# Walking through a nanobody interface with a DUF4440 protein

The starting design is a 115-residue nanobody against a DUF4440 domain-containing protein from Actinomycetes. Every structure and binding effect described here is a computational prediction, not a measurement.

Target sequence: MSNQPDQDVVDVVETYVRGVTTADAPTVASAFSDDAHMWGYLGDEYVSVPISGFLEVVATGPDPAEWIEDYHHAIRDVEVSGDVARAVLDETGYAGANFTNYFTLVRASERWQIVSKTFMLTE

Starting nanobody: QVQLQESGGGLVQAGGSLRLSCAASGSVSRILLLTWYRQAPGKQREWVATMLLDEIIRYASSVEGRFTLSRDNAKNTVYLQMNSLKPEDTAVYYCNLFGDNEVYWGQGTQVTVSS

Predicted starting complex, target first:
């Protein structure tokens, strides 16, 4: 049985999933702190942007109706230590691509929020 | 200062073809993600096509089979070939580009398809 902080972290990651699968940038933003940042790789290409750059990609990407039937996700490796946490999100079929996303989170003002996303395009 | 420059718009008869291009002026060295969208007067912006890394290309159902994305790797330019144009394709076409860890917006190019 997971404890309440673990479920609170999972709920934040599920908010991220709901946002990207509906192309709703405000919902994605609500999962992140305002100063969150994203790092990762698209193939061989290194990416380092404020999360606001990712929100623009969410807002301008393919309509989810074109790919949602093939989309699947799994959340794993949730670990909470006081007011900090990590989680991993595996995605397949996100607009035709597969990703592994590593999140770190903080709890501030009784609200969990993602402060970093590190990702790899896995195909 | 980096700006996107769309080009290739114009007036064409129904059934005709145009090729749009999207290129960044200045120092953008690599295009990783490019999206075309369009907006007709009084309508909401409509997604048209997206390309990621030359490998993942998606088209809106309204243009699939008629429009084709391609890329010139040497020029870091992405092209939208538009064939079998219809009056309903009349709009300002915009590109949005992610490259060199920056997102860039274009100013648009007018496509007008006469019946």
């Amino acid at each position: 049985m997971s404890n309440q902080p673990d479920q609170d972290v999972v709920d934040v990651v599920e908010t991220y999933v709901r946002g990207v699968t509906t192309a709703d940038a405000p919902t994605v933003a609500s999962a992140f702190s305002d100063d969150a940042h994203m790092w990762g790789y698209l193939g061989d290409e290194y990416v380092s942007v404020p999360i606001s750059g990712f929100l623009e990609v969410v807002a301008t990407g393919p309509d989810p109706a074109e790919w949602i039937e093939d989309y699947h996700h799994a959340i794993r490796d949730v670990e909470v230590s006081g007011d900090v946490a990590r989680a991993v999100l595996d995605e397949t079929g996100y607009a035709g691509a597969n990703f592994t996303n590593y999140f770190t989170l903080v709890r501030a003002s009784e609200r969990w929020q993602i402060v970093s996303k590190t990702f790899m395009l896995t195909e | 200062q980096v700006q996107l420059q769309e080009s290739g718009g114009g007036l064409v008869q129904a059934g005709g073809s145009l090729r749009l291009s999207c290129a960044a002026s200045g120092s953008v060295s690599r295009i990783l993600l490019l999206t075309w969208y369009r907006q007709a007067p009084g309508k909401q912006r409509e997604w048209v096509a997206t390309m990621l890394l030359d490998e993942i290309i998606r088209y809106a159902s309204s243009v699939e089979g008629r429009f084709t994305l391609s890329r010139d790797n040497a020029k870091n330019t992405v092209y939208l070939q538009m064939n079998s144009l219809k009056p309903e394709d009349t709009a300002v076409y915009y590109c949005n580009l992610f490259g060199d860890n920056e997102v860039y917006w274009g100013q648009g190019t007018q496509v007008t398809v006469s019946s």

Numbering is sequential along each chain, without an antibody scheme. The binder's Arg30 forms a salt bridge with target Glu45, while its Leu32, Leu52 and Leu53 gather around target Leu42. In CDR3, Phe98 and Asn101 lie against the target strand from Val47 to Val49. The binder's Val103 and Trp105 meet the target helix at Glu56, and its Trp47 and Thr50 rest on target Pro62.

Each mutant is compared with the parent, the best design so far. Mutations are always in the binder.

## 1. Ile56 to Trp, Arg58 to His

Modeling suggests that the binder roughly retains its affinity with these CDR2 mutations. Ile56 only grazes the target, whereas Trp lies against target Ala97 and Leu121. His58 trades arginine's hydrogen bond to the target's Glu66 backbone for one to its Ala95 backbone. The new contacts bring no net gain, so the parent stays.

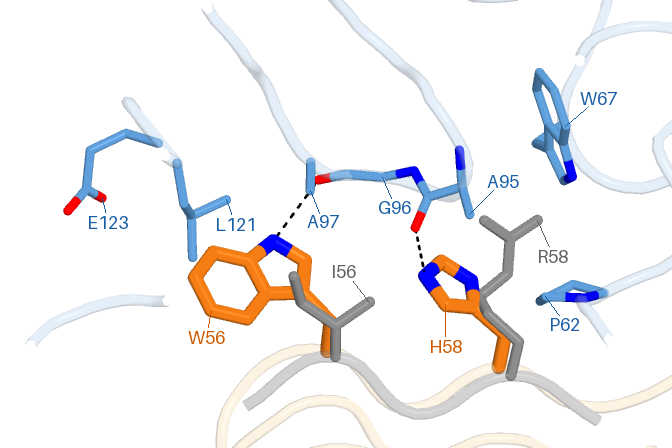
Trp56 and His58 near target Ala95, Ala97 and Leu121, with old side chains gray, new ones orange and target residues blue. These views use one predicted model apiece and draw its polar contacts as dashes; some don't hold up in repeat predictions, and the text doesn't count them.

## 2. Arg30 to Gly, Thr50 to Leu, Leu53 to Met

In the model, these mutations appear to impair binding severely. No reliable pose emerges. Glycine cannot keep the salt bridge to target Glu45, but the side chains touching target Pro62 and Leu42 also change, so the cause is unresolved.

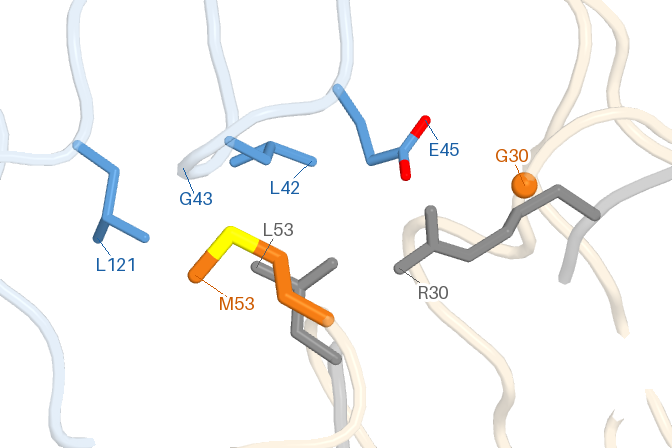
Arg30 to Gly and Leu53 to Met near target Leu42 and Glu45.

## 3. Arg30 to His, Tyr59 to Phe

This mutant ranks about level with the parent for predicted binding. His30 only brushes target Glu45, and Phe59 loses a faint contact with target Glu66. The salt bridge thus looks dispensable, perhaps offset by a new hydrogen bond from binder Thr35 to the target's Thr60 backbone. The parent stays.

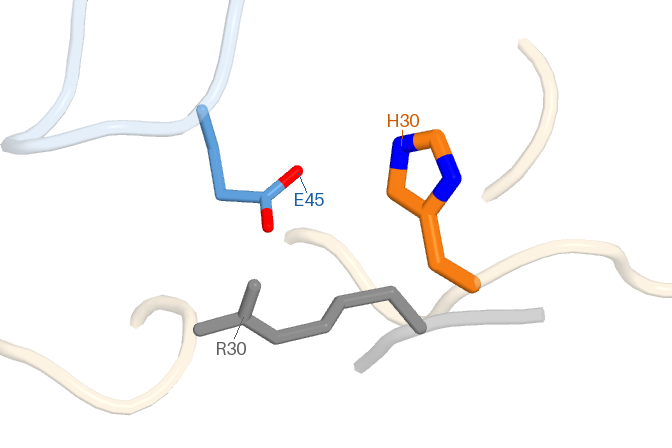
Arg30 to His beside target Glu45.

## 4. Leu52 to Arg, Glu55 to Gly

Predicted association deteriorates sharply here, leaving no dependable pose. Gly55 removes a negative charge close to target Glu123, which might be expected to help. However, Arg52 puts a charge where leucine meets target Leu42, and glycine may loosen CDR2.

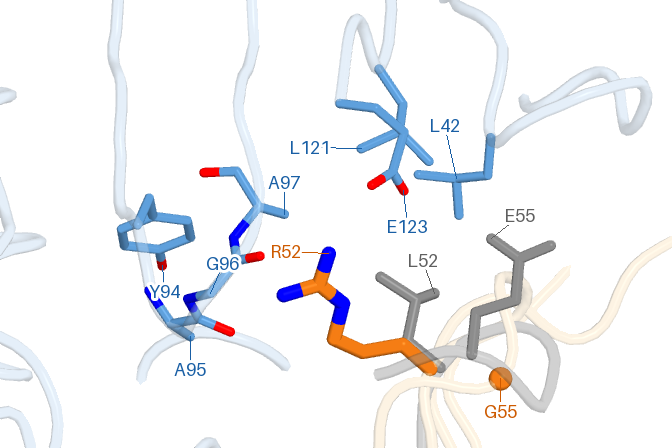
Arg52 and Gly55 laid onto the parent's pose, near target Leu42 and Glu123.

## 5. Leu33 to Ala, Arg58 to Lys

The predicted effect on affinity is strongly detrimental. Alanine shortens the CDR1 side chain touching target Val57. Lysine keeps arginine's charge but not its hydrogen-bonding geometry toward the target's Glu66 backbone. With no trustworthy pose, neither explanation can be checked.

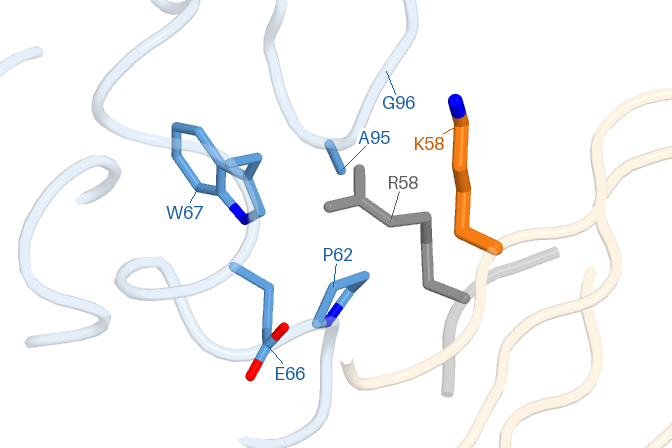
Arg58 to Lys near target Glu66 and Ala95.

## 6. Leu52 to Ala, Ile56 to Thr

Modeling suggests a large loss of affinity, with no settled pose. Both CDR2 side chains shrink. Leu52 sits against target Leu42 while Ile56 only skims the target, making lost hydrophobic contact at 52 the likelier cause.

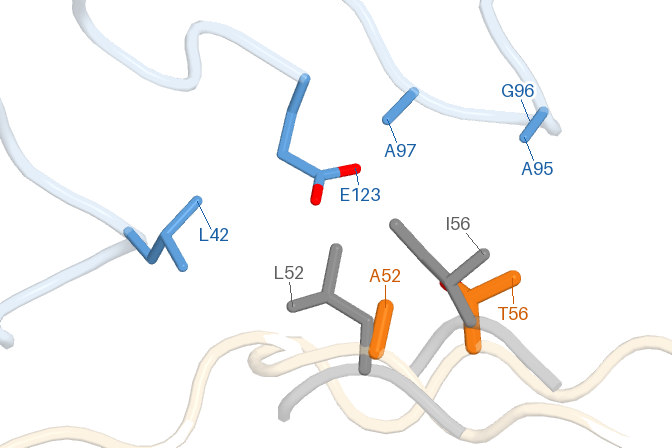
Ala52 and Thr56 laid onto the parent's pose, near target Leu42 and Ala97.

## 7. Leu52 to Pro, Phe98 to Leu

This pair appears to impair modeled binding, and the pose is uncertain. Proline constrains the backbone opposite target Leu42, while leucine offers target Val47 and Val49 less surface than the phenyl ring. Either could be costly.

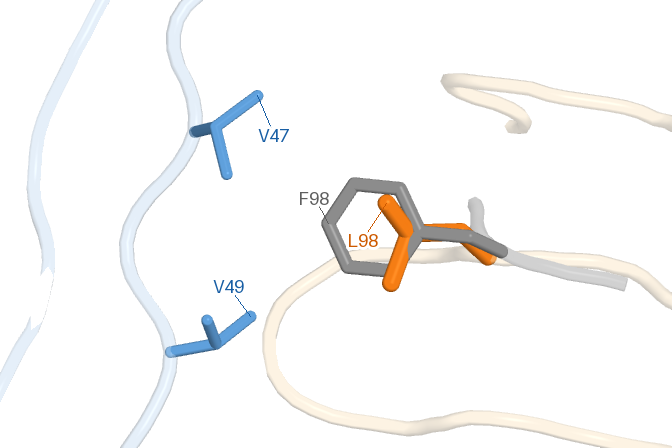
Phe98 to Leu beside target Val47 and Val49.

## 8. Thr50 to Lys, Leu53 to Trp, Arg58 to Ser

Against the parent, this mutant ranks lower for predicted binding and has no convincing pose. Lysine brings charge to the nonpolar target Pro62, tryptophan may crowd target Leu42, and serine is probably too short to reach the target's Glu66 backbone.

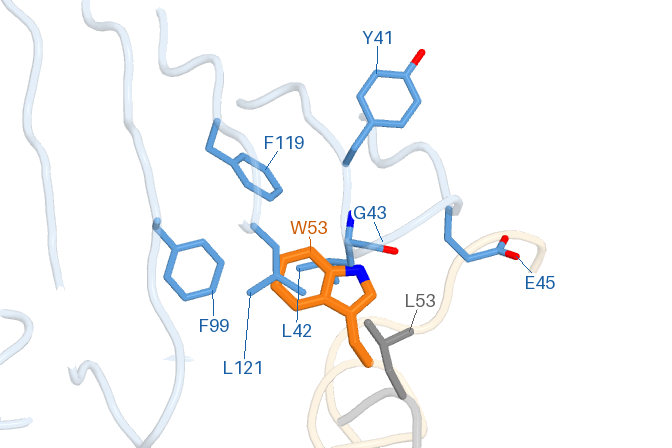
Trp53 laid onto the parent's pose, near target Leu42 and Phe99.

## 9. Leu33 to Val, Leu53 to Gly

Predicted association seems to hold. Val33 loses touch with target Val57, and Gly53 only grazes target Leu42. Neither original leucine therefore looks essential, although the binder's Asp54 and Glu55 now approach like charges on the target. The parent stays.

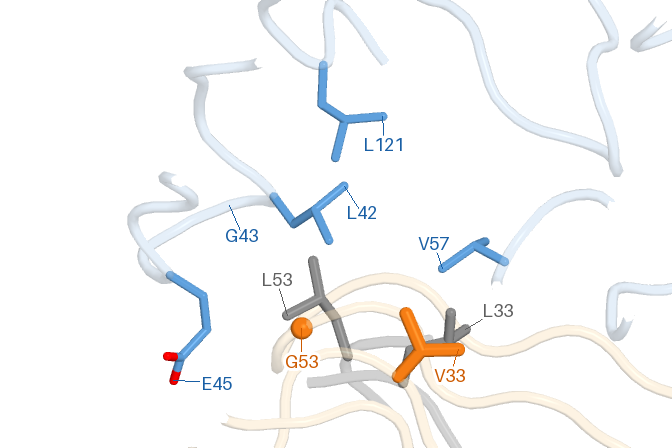
Leu33 to Val and Leu53 to Gly near target Val57 and Leu42.

## 10. Gly99 to Ala, Asp100 to Asn

The predicted effect on affinity is beneficial, and this mutant becomes the parent. Neither CDR3 position touches the target steadily, before or after, though binder Ile56 now settles against target Gly96. Direct contacts do not explain the gain. Alanine may stiffen the loop, and asparagine removes a negative charge from a binder facing an acidic target.

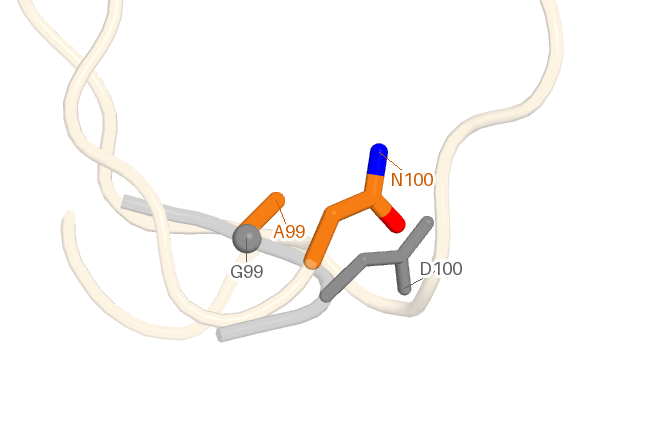
Gly99 to Ala and Asp100 to Asn, with no target residue close enough to draw.

## 11. Leu33 to Ile, Arg58 to Gln

Modeling suggests that the binder gains affinity, so both mutations carry forward. Position 33 still only brushes target Val57. Gln58 keeps contact with target Ala95 but gives up the hydrogen bond to the target's Glu66 backbone. The binder's Asn96 and Phe98 gain contact with target Thr60 and Val57, respectively, so closer seating on the helix may be the benefit.

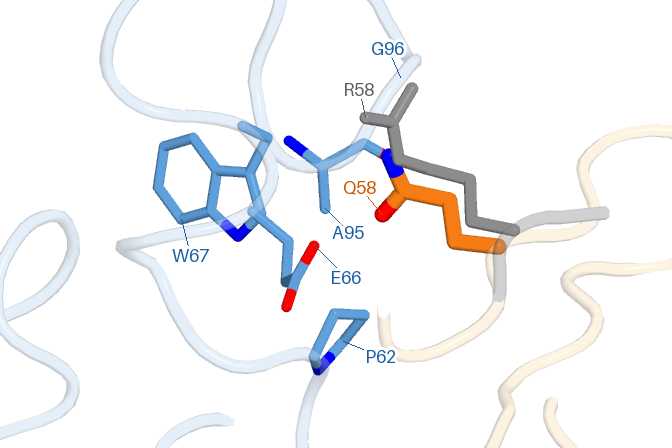
Arg58 to Gln near target Glu66 and Ala95.

## 12. Leu52 to Gln, Tyr59 to Leu

These mutations appear to weaken modeled binding. Gln52 leaves target Leu42 and hydrogen-bonds to the target's Ala95 backbone, seemingly a poor trade for hydrophobic packing. Position 59 remains marginal, but binder Ser61 loses its backbone hydrogen bond to target Glu66.

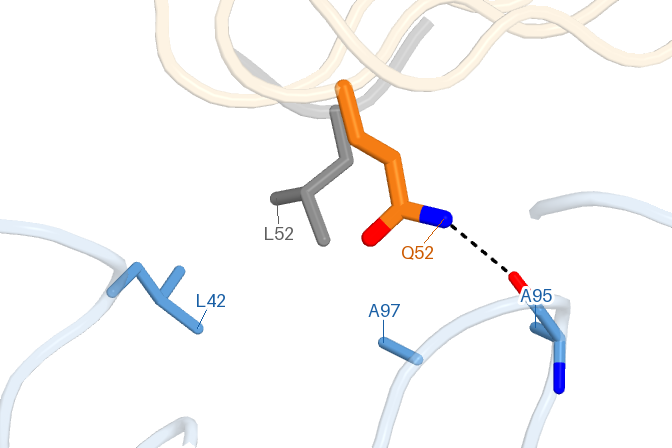
Leu52 to Gln near target Leu42 and Ala95.

## 13. Ile33 to Tyr, Leu52 to Pro, Val103 to Met

This mutant ranks far below the parent for predicted binding, without a reliable pose. Proline again replaces the leucine facing target Leu42. Larger side chains also arrive near target Val57 and Glu56, so the blame cannot be assigned.

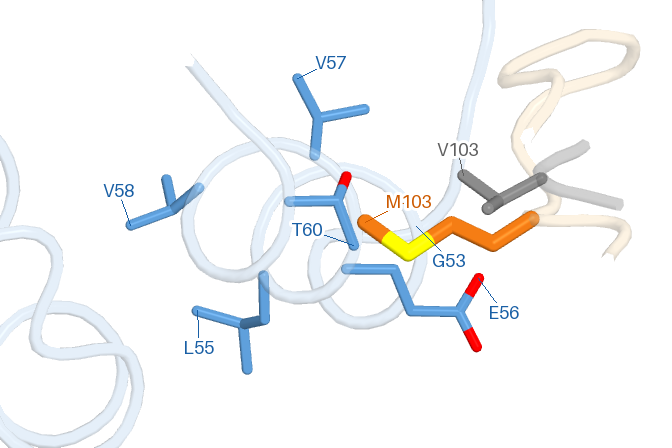
Met103 laid onto the parent's pose, near target Glu56 and Val57.

## 14. Gln58 to Glu, Asn101 to His

Predicted association deteriorates greatly. Glu58 still touches target Ala95, and His101 keeps the hydrogen bond to the target's Ser48 backbone while shifting from target Val49 to Val47. Binder Asn96 loses its packing against target Thr60. These modest changes hardly explain the drop, though added negative charge near target Glu66 may contribute.

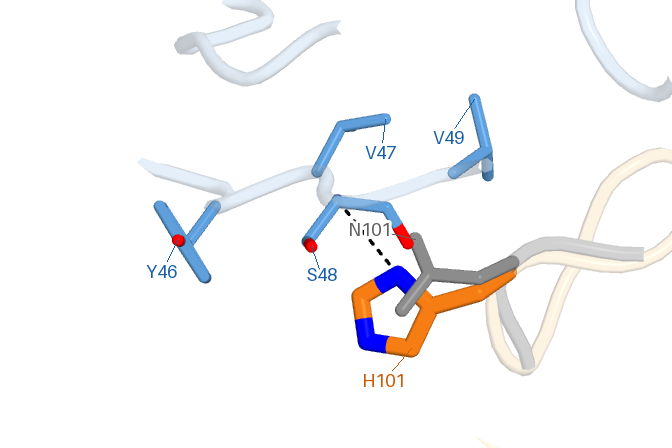
Asn101 to His beside target Val47, Ser48 and Val49.

## 15. Leu34 to Met, Thr50 to Trp, Val103 to Leu

The predicted effect on affinity is favorable, and all three mutations pass to the new parent. Trp50 keeps target Pro62 and extends to Ala95, while Leu103 adds target Val57 to its contact with Glu56. Position 34 makes no steady contact either way. Binder Gln58 gains packing against target Pro62 and a hydrogen bond to the target's Ala95 backbone. Broader nonpolar coverage plausibly outweighs the lost hydrogen bond from binder Tyr37 to the target's Gly61 backbone.

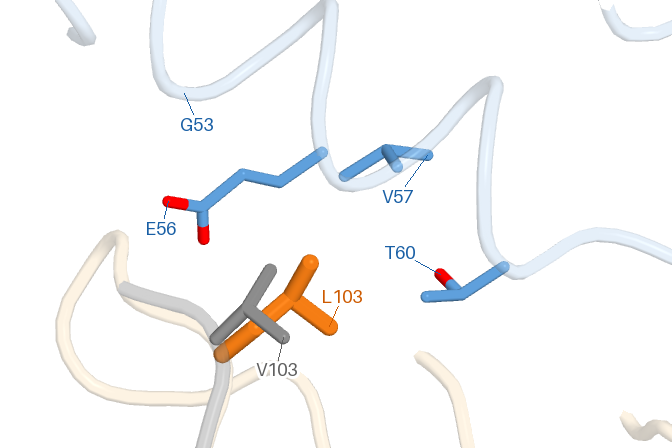
Val103 to Leu against target Glu56 and Val57.

## 16. Leu52 to Tyr, Asn101 to Ser

Modeling suggests that the binder loses much of its affinity. Tyr52 abandons target Leu42 and Leu121 for Ala97. Ser101 keeps the hydrogen bond to the target's Ser48 backbone but no longer packs against Ser48 or Val49. The hydrogen bond apparently cannot make up for the packing lost at both sites.

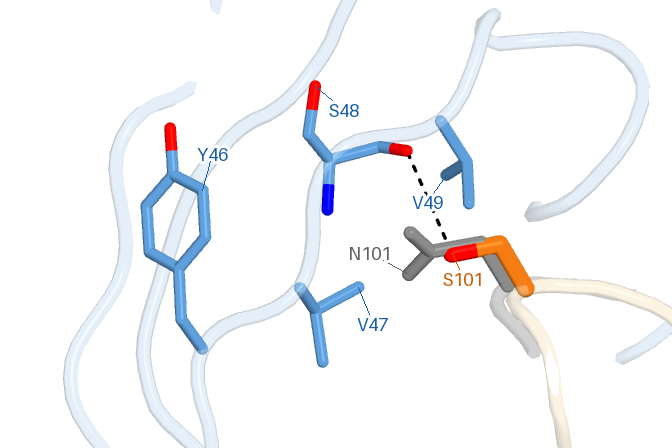
Asn101 to Ser beside target Ser48 and Val49.

## What the target wants from a binder

The best design is mutant 15, which carries Ile33, Met34, Trp50, Gln58, Ala99, Asn100 and Leu103. It is predicted to bind far better than the starting design, with a confidently modeled interface.

Final nanobody: QVQLQESGGGLVQAGGSLRLSCAASGSVSRILIMTWYRQAPGKQREWVAWMLLDEIIQYASSVEGRFTLSRDNAKNTVYLQMNSLKPEDTAVYYCNLFANNELYWGQGTQVTVSS

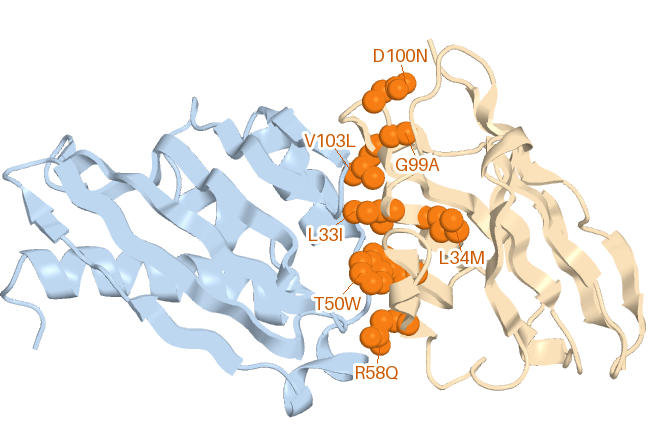
The final complex, with the target pale blue, the binder pale orange and side chains that differ from the start as orange spheres.

The predictions favor hydrophobic coverage of the target's strands, helix and loops. They most consistently favor binder Leu52 against target Leu42 and Leu121: every mutant replacing it fares worse, although none changes it alone. The best design also keeps Leu32 on target Leu42, the aromatic Phe98 across target Val47, Val49 and Val57, and Asn101, which both packs and hydrogen-bonds along that strand.

In combination, the predictions favor a large aromatic at binder position 50 over target Pro62 and Ala95, a neutral amide at 58 beside it, and leucine at 103 on the helix. Ala99 and Asn100 are favored as a pair, apparently for indirect reasons.

The salt bridge at binder position 30 and the bulk at 53 seem negotiable. The models argue against proline, charged, polar, tiny or aromatic replacements at 52, and more tentatively against acid at 58 or trimming the side chains at 98 and 101.